The surface that this antibody Fv covers is mostly one face of a helix, together with the neighbouring strand, a short loop and a tyrosine from another helix. It belongs to an HPF/RaiA family ribosome-associated protein from Noviherbaspirillum. All structures and binding effects described here are computed, and none is measured.

Target sequence: MRIAIHSPSFNLTAALQEHTLERLRLALSHARHRVRRVTVRLRDLNGPRGGIDKQCGIHVAIDGVGDVVVAEKDRDLYAAIARAAERLGRGVTRRIRQKRQRTAPPRF

Starting binder: VH: EVQLQESGPSLVKPSQTLSLTCSVTGDSLAFYFFSWIRKFPGNKLEYMGYINFNGQIFYHPSLKSRISITRDTSKNQHYLQLSSVTTEDTATYYCANLSGQYWGEGTLVTVSA VL: DIVLTQSPATLSVTPGDSVSLSCRASQSVETRLHWYQQKSHESPRLLIKYATERESGIPSRFSGSGSGTDFTLSINSVETEDFGMYFCQQHGTNPLTFGGGTKLEIK

Structure prediction before any mutation:
């Protein structure tokens, strides 16, 4: 598994890295052996002043299942990361479940 | 589920290079990054440095001229080298993951003539 | 270079007492502050991350509060196993730094 965090709008501090990695670990723990690549993009969207302008996008490539992509926005970057990771975990679970159903004979 | 163990000499002479190894075992190691921390006599802790996920290394500025942190990801080992040691480098040396969830047992290194 | 000042240096209490330990930063670290416990002959143990988030497996009698420059670790009804050293650590700005510690000891 390879993990990349791109943070063009923010300094990639120890706290930011730790938070991001912890949230990814929790979200992907059930599928970690099938995950090939995780890419995180942290951006300040330069939206309305003082608005919901921090974005976390996460792209995961999963063997035998395909890709899952999520994004969340928040006023707080750490909250955006937490919610994006939770949504990712549910999306990965859903995609794996759909794959298992497709290995069953077609119903017609 | 992550375990860390420091290894290396417990006694080093002044002006020599201190070399320590952190051996990491466990599951999901791709999600963890490791750092070196030392505790001086008198309970003072110093964060010596760490490697981030990109392989970029951050050193404490006071150590920058003397410290080297490297890793061998194929062996799950992280290395500390501290050159030109003095008696002021006597401390318990720890490796830990960056978030501080997992720590090695620590190894006391005494610098004495 | 962010200096973390912990007070008191030593706190003597009886089991069952509730206590508060202070950590002050020389400049804002927002919420990027962690609390550790270290007992004699043991490695540090993470208690609270990001000022308020209790680490998994940490008893609910431990809680953290504060932001910016002023932070508090609270222990409700101290138990005999809680005696030892307590350190705060900031993760906001390099170099990462620790406070000088508070010793919690039995009265």
């Amino acid at each position: 598994m390879r993990i990349a965090i791109h943070s063009p709008s923010f300094n990639l501090t120890a706290a930011l890295q730790e938070h991001t990695l912890e949230r990814l670990r929790l979200a992907l723990s059930h599928a970690r052996h099938r995950v090939r690549r995780v890419t995180v993009r942290l951006r300040d969207l330069n939206g309305p002043r003082g608005g919901i302008d921090k974005q976390c996008g996460i792209h995961v490539a999963i063997d035998g299942v395909g890709d899952v992509v999520v994004a969340e926005k928040d006023r707080d970057l750490y909250a955006a990361i937490a919610r994006a990771a939770e949504r990712l975990g549910r999306g990965v679970t859903r995609r794996i479940r759909q794959k298992r159903q497709r290995t069953a004979p077609p119903r017609f | 589920e992550v375990q860390l163990q420091e290894s290396g000499p417990s006694l080093v002479k002044p002006s020599q290079t201190l070399s320590l190894t952190c051996s990491v075992t466990g599951d999901s190691l791709a999600f963890y990054f490791f750092s070196w921390i030392r505790k001086f006599p008198g309970n003072k802790l110093e964060y010596m440095g760490y490697i981030n996920f990109n392989g970029q290394i951050f050193y404490h500025p006071s150590l920058k001229s003397r410290i080297s942190i490297t890793r061998d990801t194929s062996k799950n080992q992280h290395y500390l080298q501290l050159s030109s040691v003095t008696t002021e480098d006597t401390a318990t040396y720890y490796c830990a993951n960056l978030s501080g969830q997992y720590w090695g047992e620590g190894t006391l290194v005494t610098v004495s003539a | 270079d962010i200096v973390l000042t912990q007070s008191p240096a030593t706190l003597s209490v009886t089991p069952g007492d509730s206590v508060s330990l202070s950590c002050r930063a020389s400049q804002s670290v927002e919420t990027r502050l962690h609390w550790y416990q270290q007992k004699s002959h043991e490695s540090p143990r993470l208690l609270i991350k990001y000022a308020t988030e209790r680490e998994s497996g940490i008893p609910s009698r431990f809680s953290g509060s504060g932001s910016g420059t002023d932070f508090t670790l609270s222990i409700n009804s101290v138990e005999t196993e809680d005696f030892g050293m307590y350190f705060c650590q900031q993760h906001g700005t390099n170099p990462l730094t620790f406070g000088g510690g508070t010793k919690l000891e039995i009265k």

Residues are numbered sequentially along each chain, without an antibody numbering scheme. Each design makes one replacement in the parent, meaning the best design so far.

Problem: If the binder carries threonine in place of light-chain His91, does its predicted binding get stronger?

Solution: No, it is predicted to weaken greatly. His91, in CDR-L3, rests against target Ala15, whereas the threonine design cannot be placed reliably on the target. That small contact does not by itself explain so large a loss. The starting binder remains the parent.

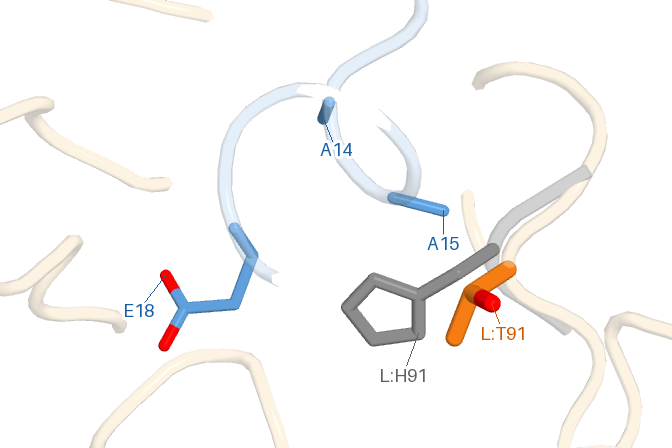
Threonine (orange) in place of light-chain His91 (gray), with target Ala14, Ala15 and Glu18 (blue). The close-ups each come from a single predicted structure, whose polar contacts are dashed; the text goes by what most predictions agree on, which may be fewer bonds.

Problem: Is glycine in place of heavy-chain Asp27 harmful or helpful?

Solution: Very harmful, according to the prediction. Asp27, in CDR-H1, forms a salt bridge with target Arg32, and with glycine no dependable complex emerges. Glycine removes the negative charge and may also loosen the loop. Asp27 stays.

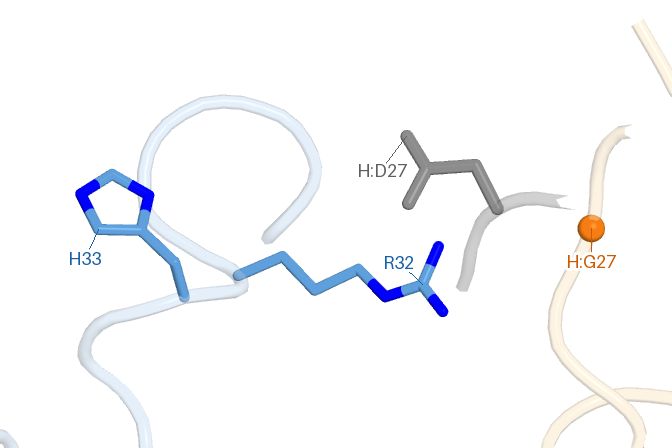
Glycine in place of heavy-chain Asp27, with target Arg32 and His33.

Problem: Does arginine in place of light-chain His34 rate as positive, negative or null for predicted affinity?

Solution: Positive, most likely. His34, in CDR-L1, has no consistent contact with the target, while the longer arginine just reaches target Glu18, whose negative charge plausibly suits it. Elsewhere, light-chain Arg32 gains a hydrogen bond to target Tyr78, and light-chain Glu53 loses its salt bridge with target Arg23. The design with Arg34 becomes the parent.

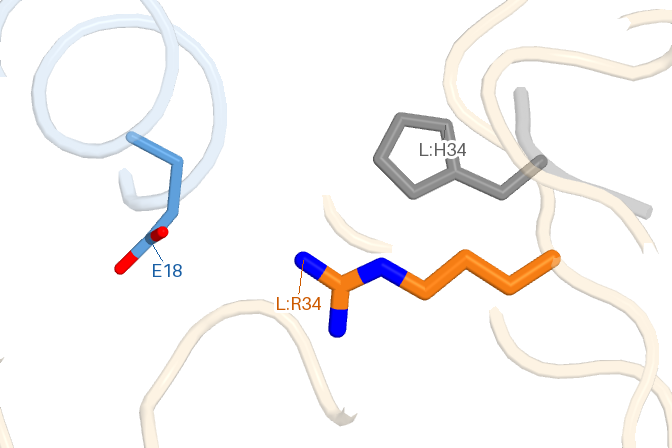
Arginine in place of light-chain His34, with target Glu18.

Problem: Where does the design with aspartate in place of heavy-chain Phe31 land relative to the parent?

Solution: Far below it in predicted binding. Phe31, in CDR-H1, nestles among target Met1, Ile3, Leu24 and Arg25, where strand meets helix. The aspartate design finds no convincing position, probably because a small, charged side chain is a poor match for this largely hydrophobic patch. Phe31 is retained.

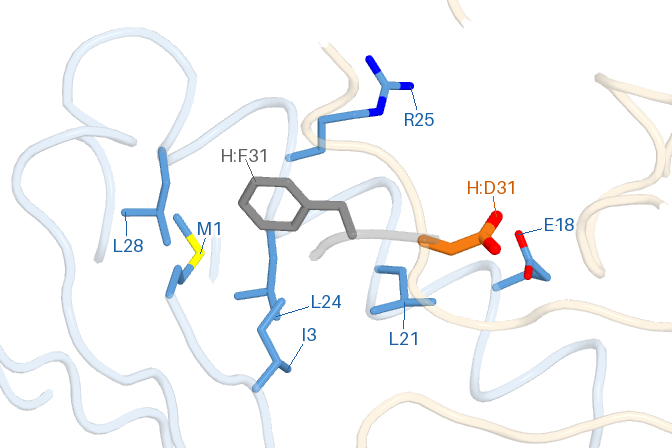
Aspartate in place of heavy-chain Phe31, overlaid on the parent's pose, with target Met1, Ile3, Leu24, Arg25 and Leu28.

Problem: Consider aspartate in place of light-chain Asn94. Does it raise, lower or preserve modelled binding?

Solution: It preserves modelled binding. Asn94, in CDR-L3, makes no lasting contact, whereas aspartate hydrogen-bonds to the backbone of target Ala14, as heavy-chain Tyr50 now does too. However, light-chain Arg32 and His91 stop resting against target Ala15. The gains and losses seem to cancel, and the parent is unchanged.

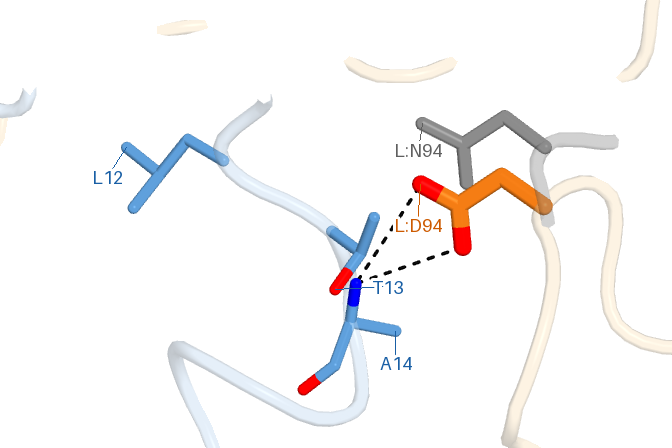
Aspartate in place of light-chain Asn94, with target Leu12, Thr13 and Ala14.

Problem: Say the binder has leucine in place of heavy-chain Asn54. Gain, loss or no real change?

Solution: A large predicted loss. In the parent, Asn54 of CDR-H2 hydrogen-bonds to the backbone of target Ile5, on the strand. Leucine is similar in size, but its side chain cannot form that bond, which may be why this design's placement is uncertain. Asn54 stays.

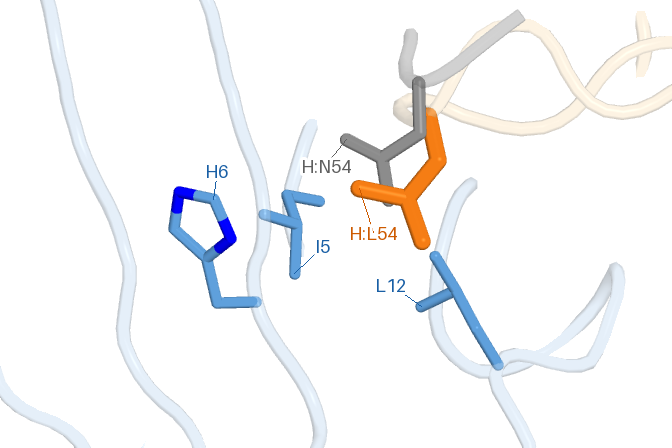
Leucine in place of heavy-chain Asn54, with target Ile5, His6 and Leu12.

Problem: If the binder carries leucine in place of heavy-chain Asp27, is it expected to bind more strongly?

Solution: No, it is expected to bind far more weakly. Leucine cannot reproduce the salt bridge with target Arg32, and no trustworthy complex results. Since tiny glycine and bulky leucine both fare badly, the missing charge is a likelier cause than loop flexibility. The parent keeps its aspartate.

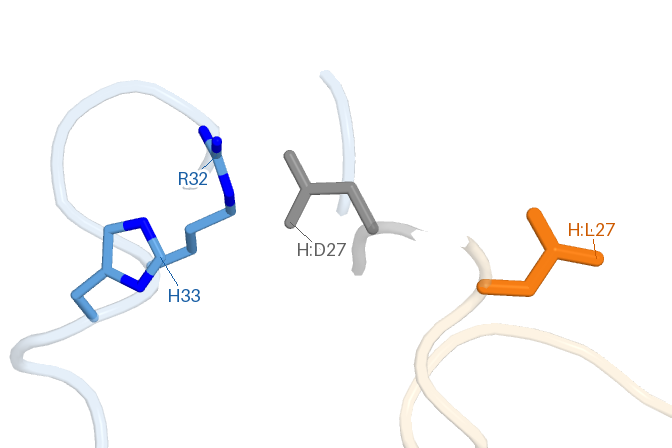
Leucine in place of heavy-chain Asp27, overlaid on the parent's pose, with target Arg32 and His33.

Problem: Is methionine in place of heavy-chain Phe31 harmful or helpful?

Solution: Severely harmful, as modelled. Without the ring that lies against target Met1, Ile3, Leu24 and Arg25, the binder has no well-defined position. Methionine is hydrophobic too, so the patch appears to need the breadth or rigidity of phenylalanine as well. The replacement is dropped.

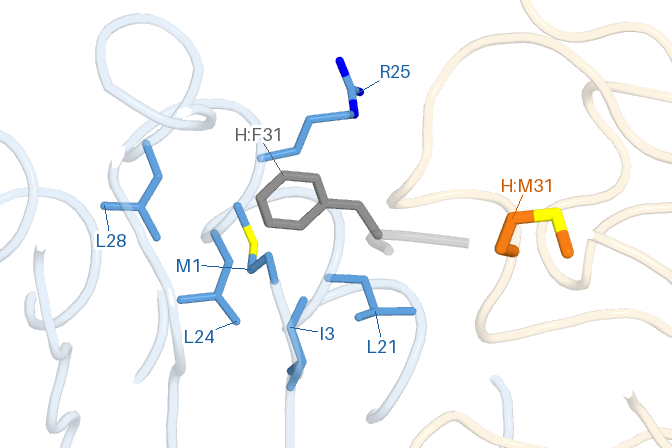
Methionine in place of heavy-chain Phe31, overlaid on the parent's pose, with target Met1, Ile3, Leu24, Arg25 and Leu28.

Problem: Is glutamine in place of heavy-chain Asn52 positive, negative or null for computed affinity?

Solution: Negative, most likely. Asn52, in CDR-H2, sits against target Gln17, while glutamine only grazes that residue and target Leu12. Heavy-chain Phe53 gains a backbone hydrogen bond to target Gln17, but the longer amide apparently fits less well overall. Asn52 remains.

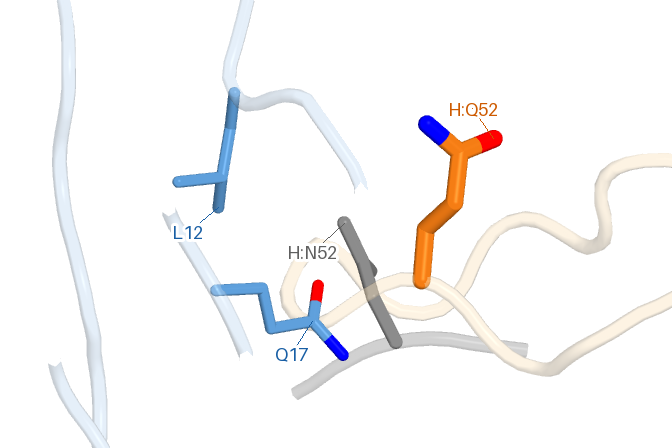
Glutamine in place of heavy-chain Asn52, with target Leu12 and Gln17.

Problem: Where does tryptophan in place of heavy-chain Phe53 leave the design relative to the parent?

Solution: Far below it, by prediction. Phe53, in CDR-H2, lies along target Ile3, Ala4 and Ile5, but tryptophan holds no stable contact. Light-chain Arg32 also loses touch with target Ala15 and Tyr78, and light-chain His91 loses its backbone hydrogen bond with target Ala15. Such distant losses suggest that the larger ring displaces the whole binder. Phe53 stays.

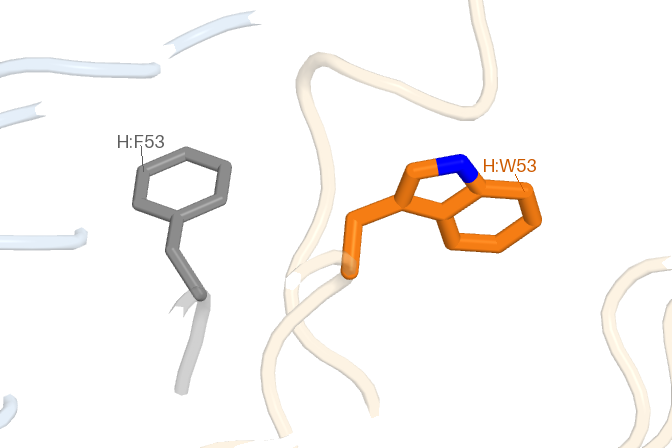
Tryptophan in place of heavy-chain Phe53, with the parent overlaid on the new pose.

Problem: Consider threonine in place of heavy-chain Tyr50. Does it raise, lower or preserve predicted binding?

Solution: It lowers predicted binding sharply. This CDR-H2 tyrosine only brushes target Thr13, Ala14 and Gln17, yet the threonine design lacks a credible binding position. Those faint contacts do not account for the result, though the ring might support the surrounding loops. The tyrosine is kept.

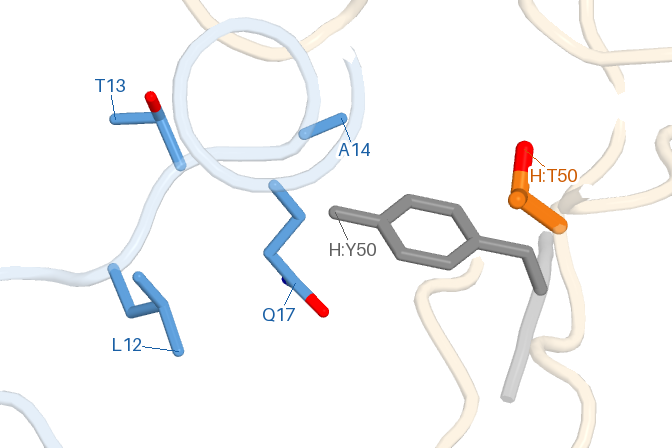
Threonine in place of heavy-chain Tyr50, with target Leu12, Thr13, Ala14 and Gln17.

Problem: Say the binder has glycine in place of heavy-chain Ser99. Gain, loss or no real change?

Solution: A predicted gain. Ser99, in CDR-H3, presses against target Glu18, which glycine scarcely reaches. Light-chain Tyr50 now hydrogen-bonds to that glutamate and to the backbone of target Ala15, although light-chain Arg32 loses its hydrogen bond to target Tyr78. Removing the serine side chain may give the helix room to settle against the light chain. Gly99 joins light-chain Arg34 in the new parent.

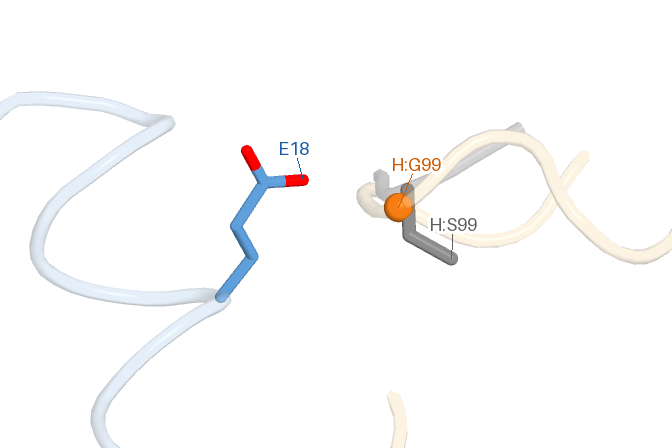
Glycine in place of heavy-chain Ser99, with target Glu18.

Problem: If the binder carries histidine in place of heavy-chain Tyr50, does modelled binding get stronger?

Solution: No, modelled binding weakens instead. In this parent the tyrosine hydrogen-bonds to target Gln17. Histidine does the same, but light-chain Tyr50 loses its bond to the backbone of target Ala15. Alongside the threonine result, this suggests that the full tyrosine ring helps to position the interface. The parent stands.

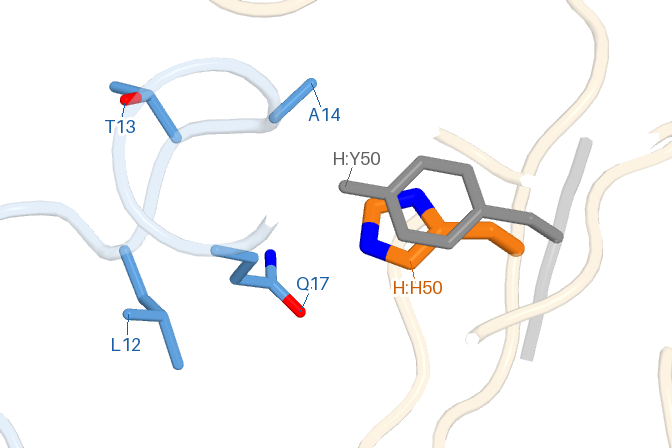
Histidine in place of heavy-chain Tyr50, with target Leu12, Thr13, Ala14 and Gln17.

Problem: Is asparagine in place of light-chain His91 harmful or helpful?

Solution: Neither, according to the prediction. Asparagine keeps the packing and the backbone-to-backbone hydrogen bond with target Ala15, but lacks histidine's bond to target Glu18. Light-chain Tyr50 trades its bonds to target Ala15 and Glu18 for a bond to target Glu22. The histidine ring seems dispensable in this parent, but with no improvement, His91 stays.

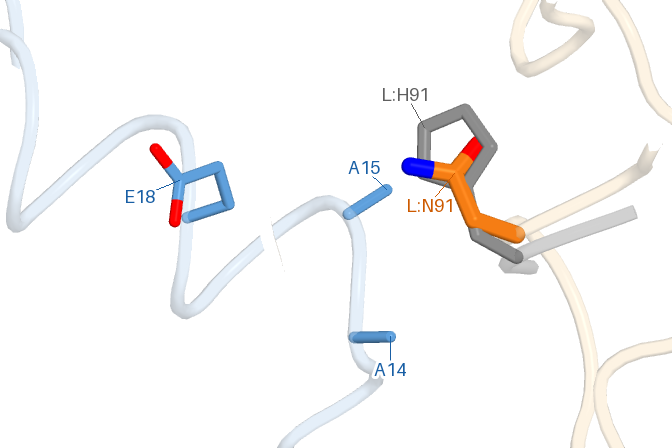
Asparagine in place of light-chain His91, with target Ala14, Ala15 and Glu18.

Problem: Does valine in place of heavy-chain Phe33 rate as positive, negative or null for predicted affinity?

Solution: Positive, most likely. Phe33, in CDR-H1, leans on target Gln17 and Leu21, whereas valine merely skims the leucine. Heavy-chain Phe53 now settles against target Gln17, so the smaller side chain may relieve crowding and let CDR-H2 fit more closely. The new parent carries heavy-chain Val33 and Gly99 with light-chain Arg34.

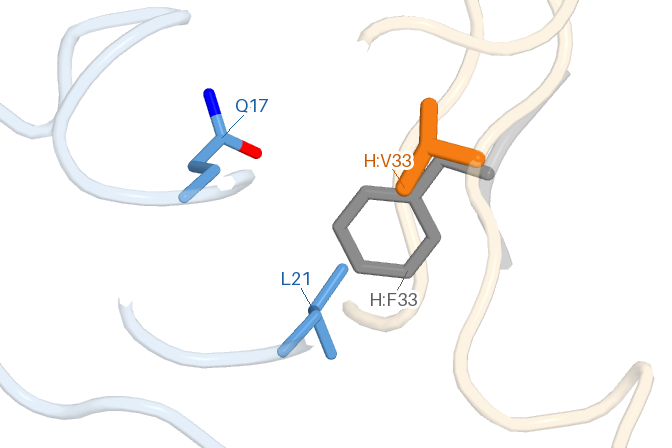
Valine in place of heavy-chain Phe33, with target Gln17 and Leu21.

Problem: Where does the design with isoleucine in place of light-chain His91 land relative to the parent?

Solution: On par in predicted binding. Like histidine, isoleucine lies against target Ala15 and shares a backbone hydrogen bond with it. The backbone of heavy-chain Gly99 gains a bond to target Glu18, while heavy-chain Tyr32 loses its bond to target Arg25. Isoleucine branches near the backbone just as threonine does, so branching alone cannot explain threonine's poor showing, which may reflect its different parent. His91 remains.

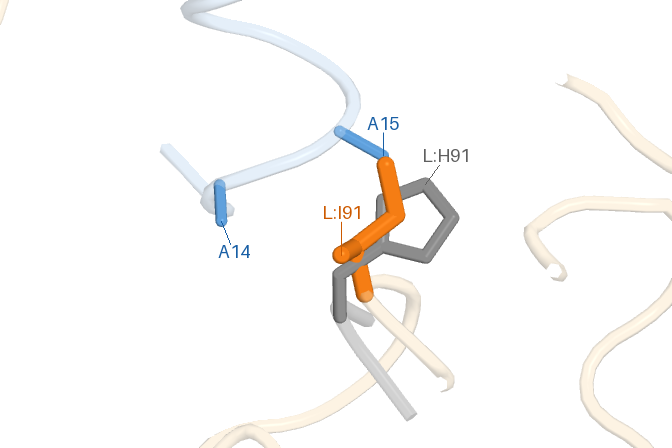
Isoleucine in place of light-chain His91, with target Ala14 and Ala15.

Problem: Consider phenylalanine in place of heavy-chain Tyr32. Does it raise, lower or preserve computed binding?

Solution: It preserves computed binding. Tyr32, in CDR-H1, both lies against target Arg25 and hydrogen-bonds to it. Phenylalanine keeps only the packing, and heavy-chain Leu98 gains contact with target Gln17. The ring appears to matter more than its hydroxyl. The parent is unchanged.

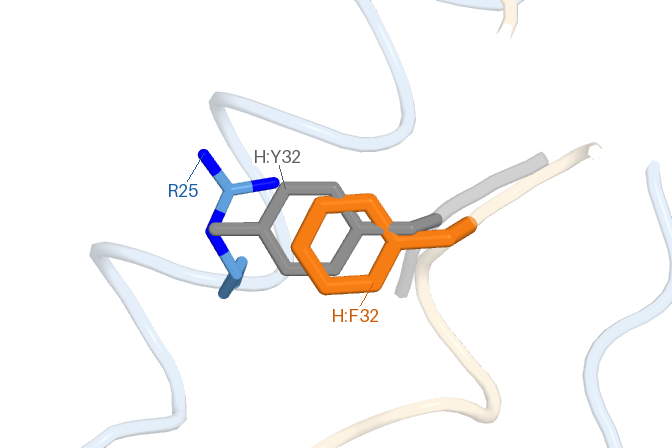
Phenylalanine in place of heavy-chain Tyr32, with target Arg25.

Problem: Say the binder has isoleucine in place of heavy-chain Phe31. Gain, loss or no real change?

Solution: A large predicted loss. Here Phe31 fits among target Met1, Ile3, Leu24, Arg25 and Leu28, and its backbone hydrogen-bonds to that arginine. Isoleucine maintains none of this. Heavy-chain Val33 sits more firmly on target Leu21, but heavy-chain Phe53 leaves target Gln17. As with methionine, hydrophobicity seems insufficient without the flat ring. Phe31 stays.

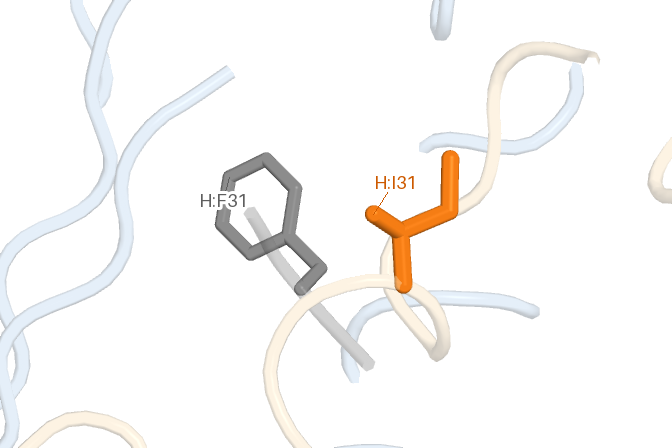
Isoleucine in place of heavy-chain Phe31, with the parent overlaid on the new pose.

The best design overall has arginine in place of light-chain His34, glycine in place of heavy-chain Ser99 and valine in place of heavy-chain Phe33. It is predicted to bind far better than the starting binder.

Final sequence: VH: EVQLQESGPSLVKPSQTLSLTCSVTGDSLAFYVFSWIRKFPGNKLEYMGYINFNGQIFYHPSLKSRISITRDTSKNQHYLQLSSVTTEDTATYYCANLGGQYWGEGTLVTVSA VL: DIVLTQSPATLSVTPGDSVSLSCRASQSVETRLRWYQQKSHESPRLLIKYATERESGIPSRFSGSGSGTDFTLSINSVETEDFGMYFCQQHGTNPLTFGGGTKLEIK

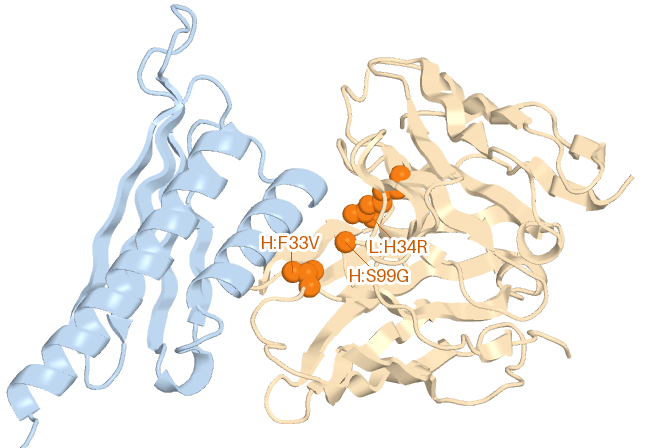
The final complex, with the target in pale blue, the binder in pale orange and the side chains that differ from the start as orange spheres.

Against this target, the predictions favor a binder anchored by CDR-H1 and CDR-H2. Heavy-chain Phe31 supplies an aromatic ring for the hydrophobic patch between strand and helix, and heavy-chain Asp27 a negative charge for target Arg32. Heavy-chain Phe53 and Asn54 meet the strand with a compact ring and a hydrogen-bonding amide, while heavy-chain Tyr50 and Asn52 offer target Gln17 a large polar ring and a short amide.

Along the helix, the predictions favor a positive charge at light-chain position 34, near target Glu18, and small residues at heavy-chain positions 33 and 99, which seem to let other residues fit better. They tolerate tyrosine or phenylalanine at heavy-chain position 32, aspartate at light-chain position 94 and, in the later parents, asparagine or isoleucine at light-chain position 91, although threonine there fares badly in the starting binder. On the heavy chain, they argue against removing the charge at 27, the ring at 31 or the amide at 54, shrinking the residue at 50, and enlarging those at 52 or 53.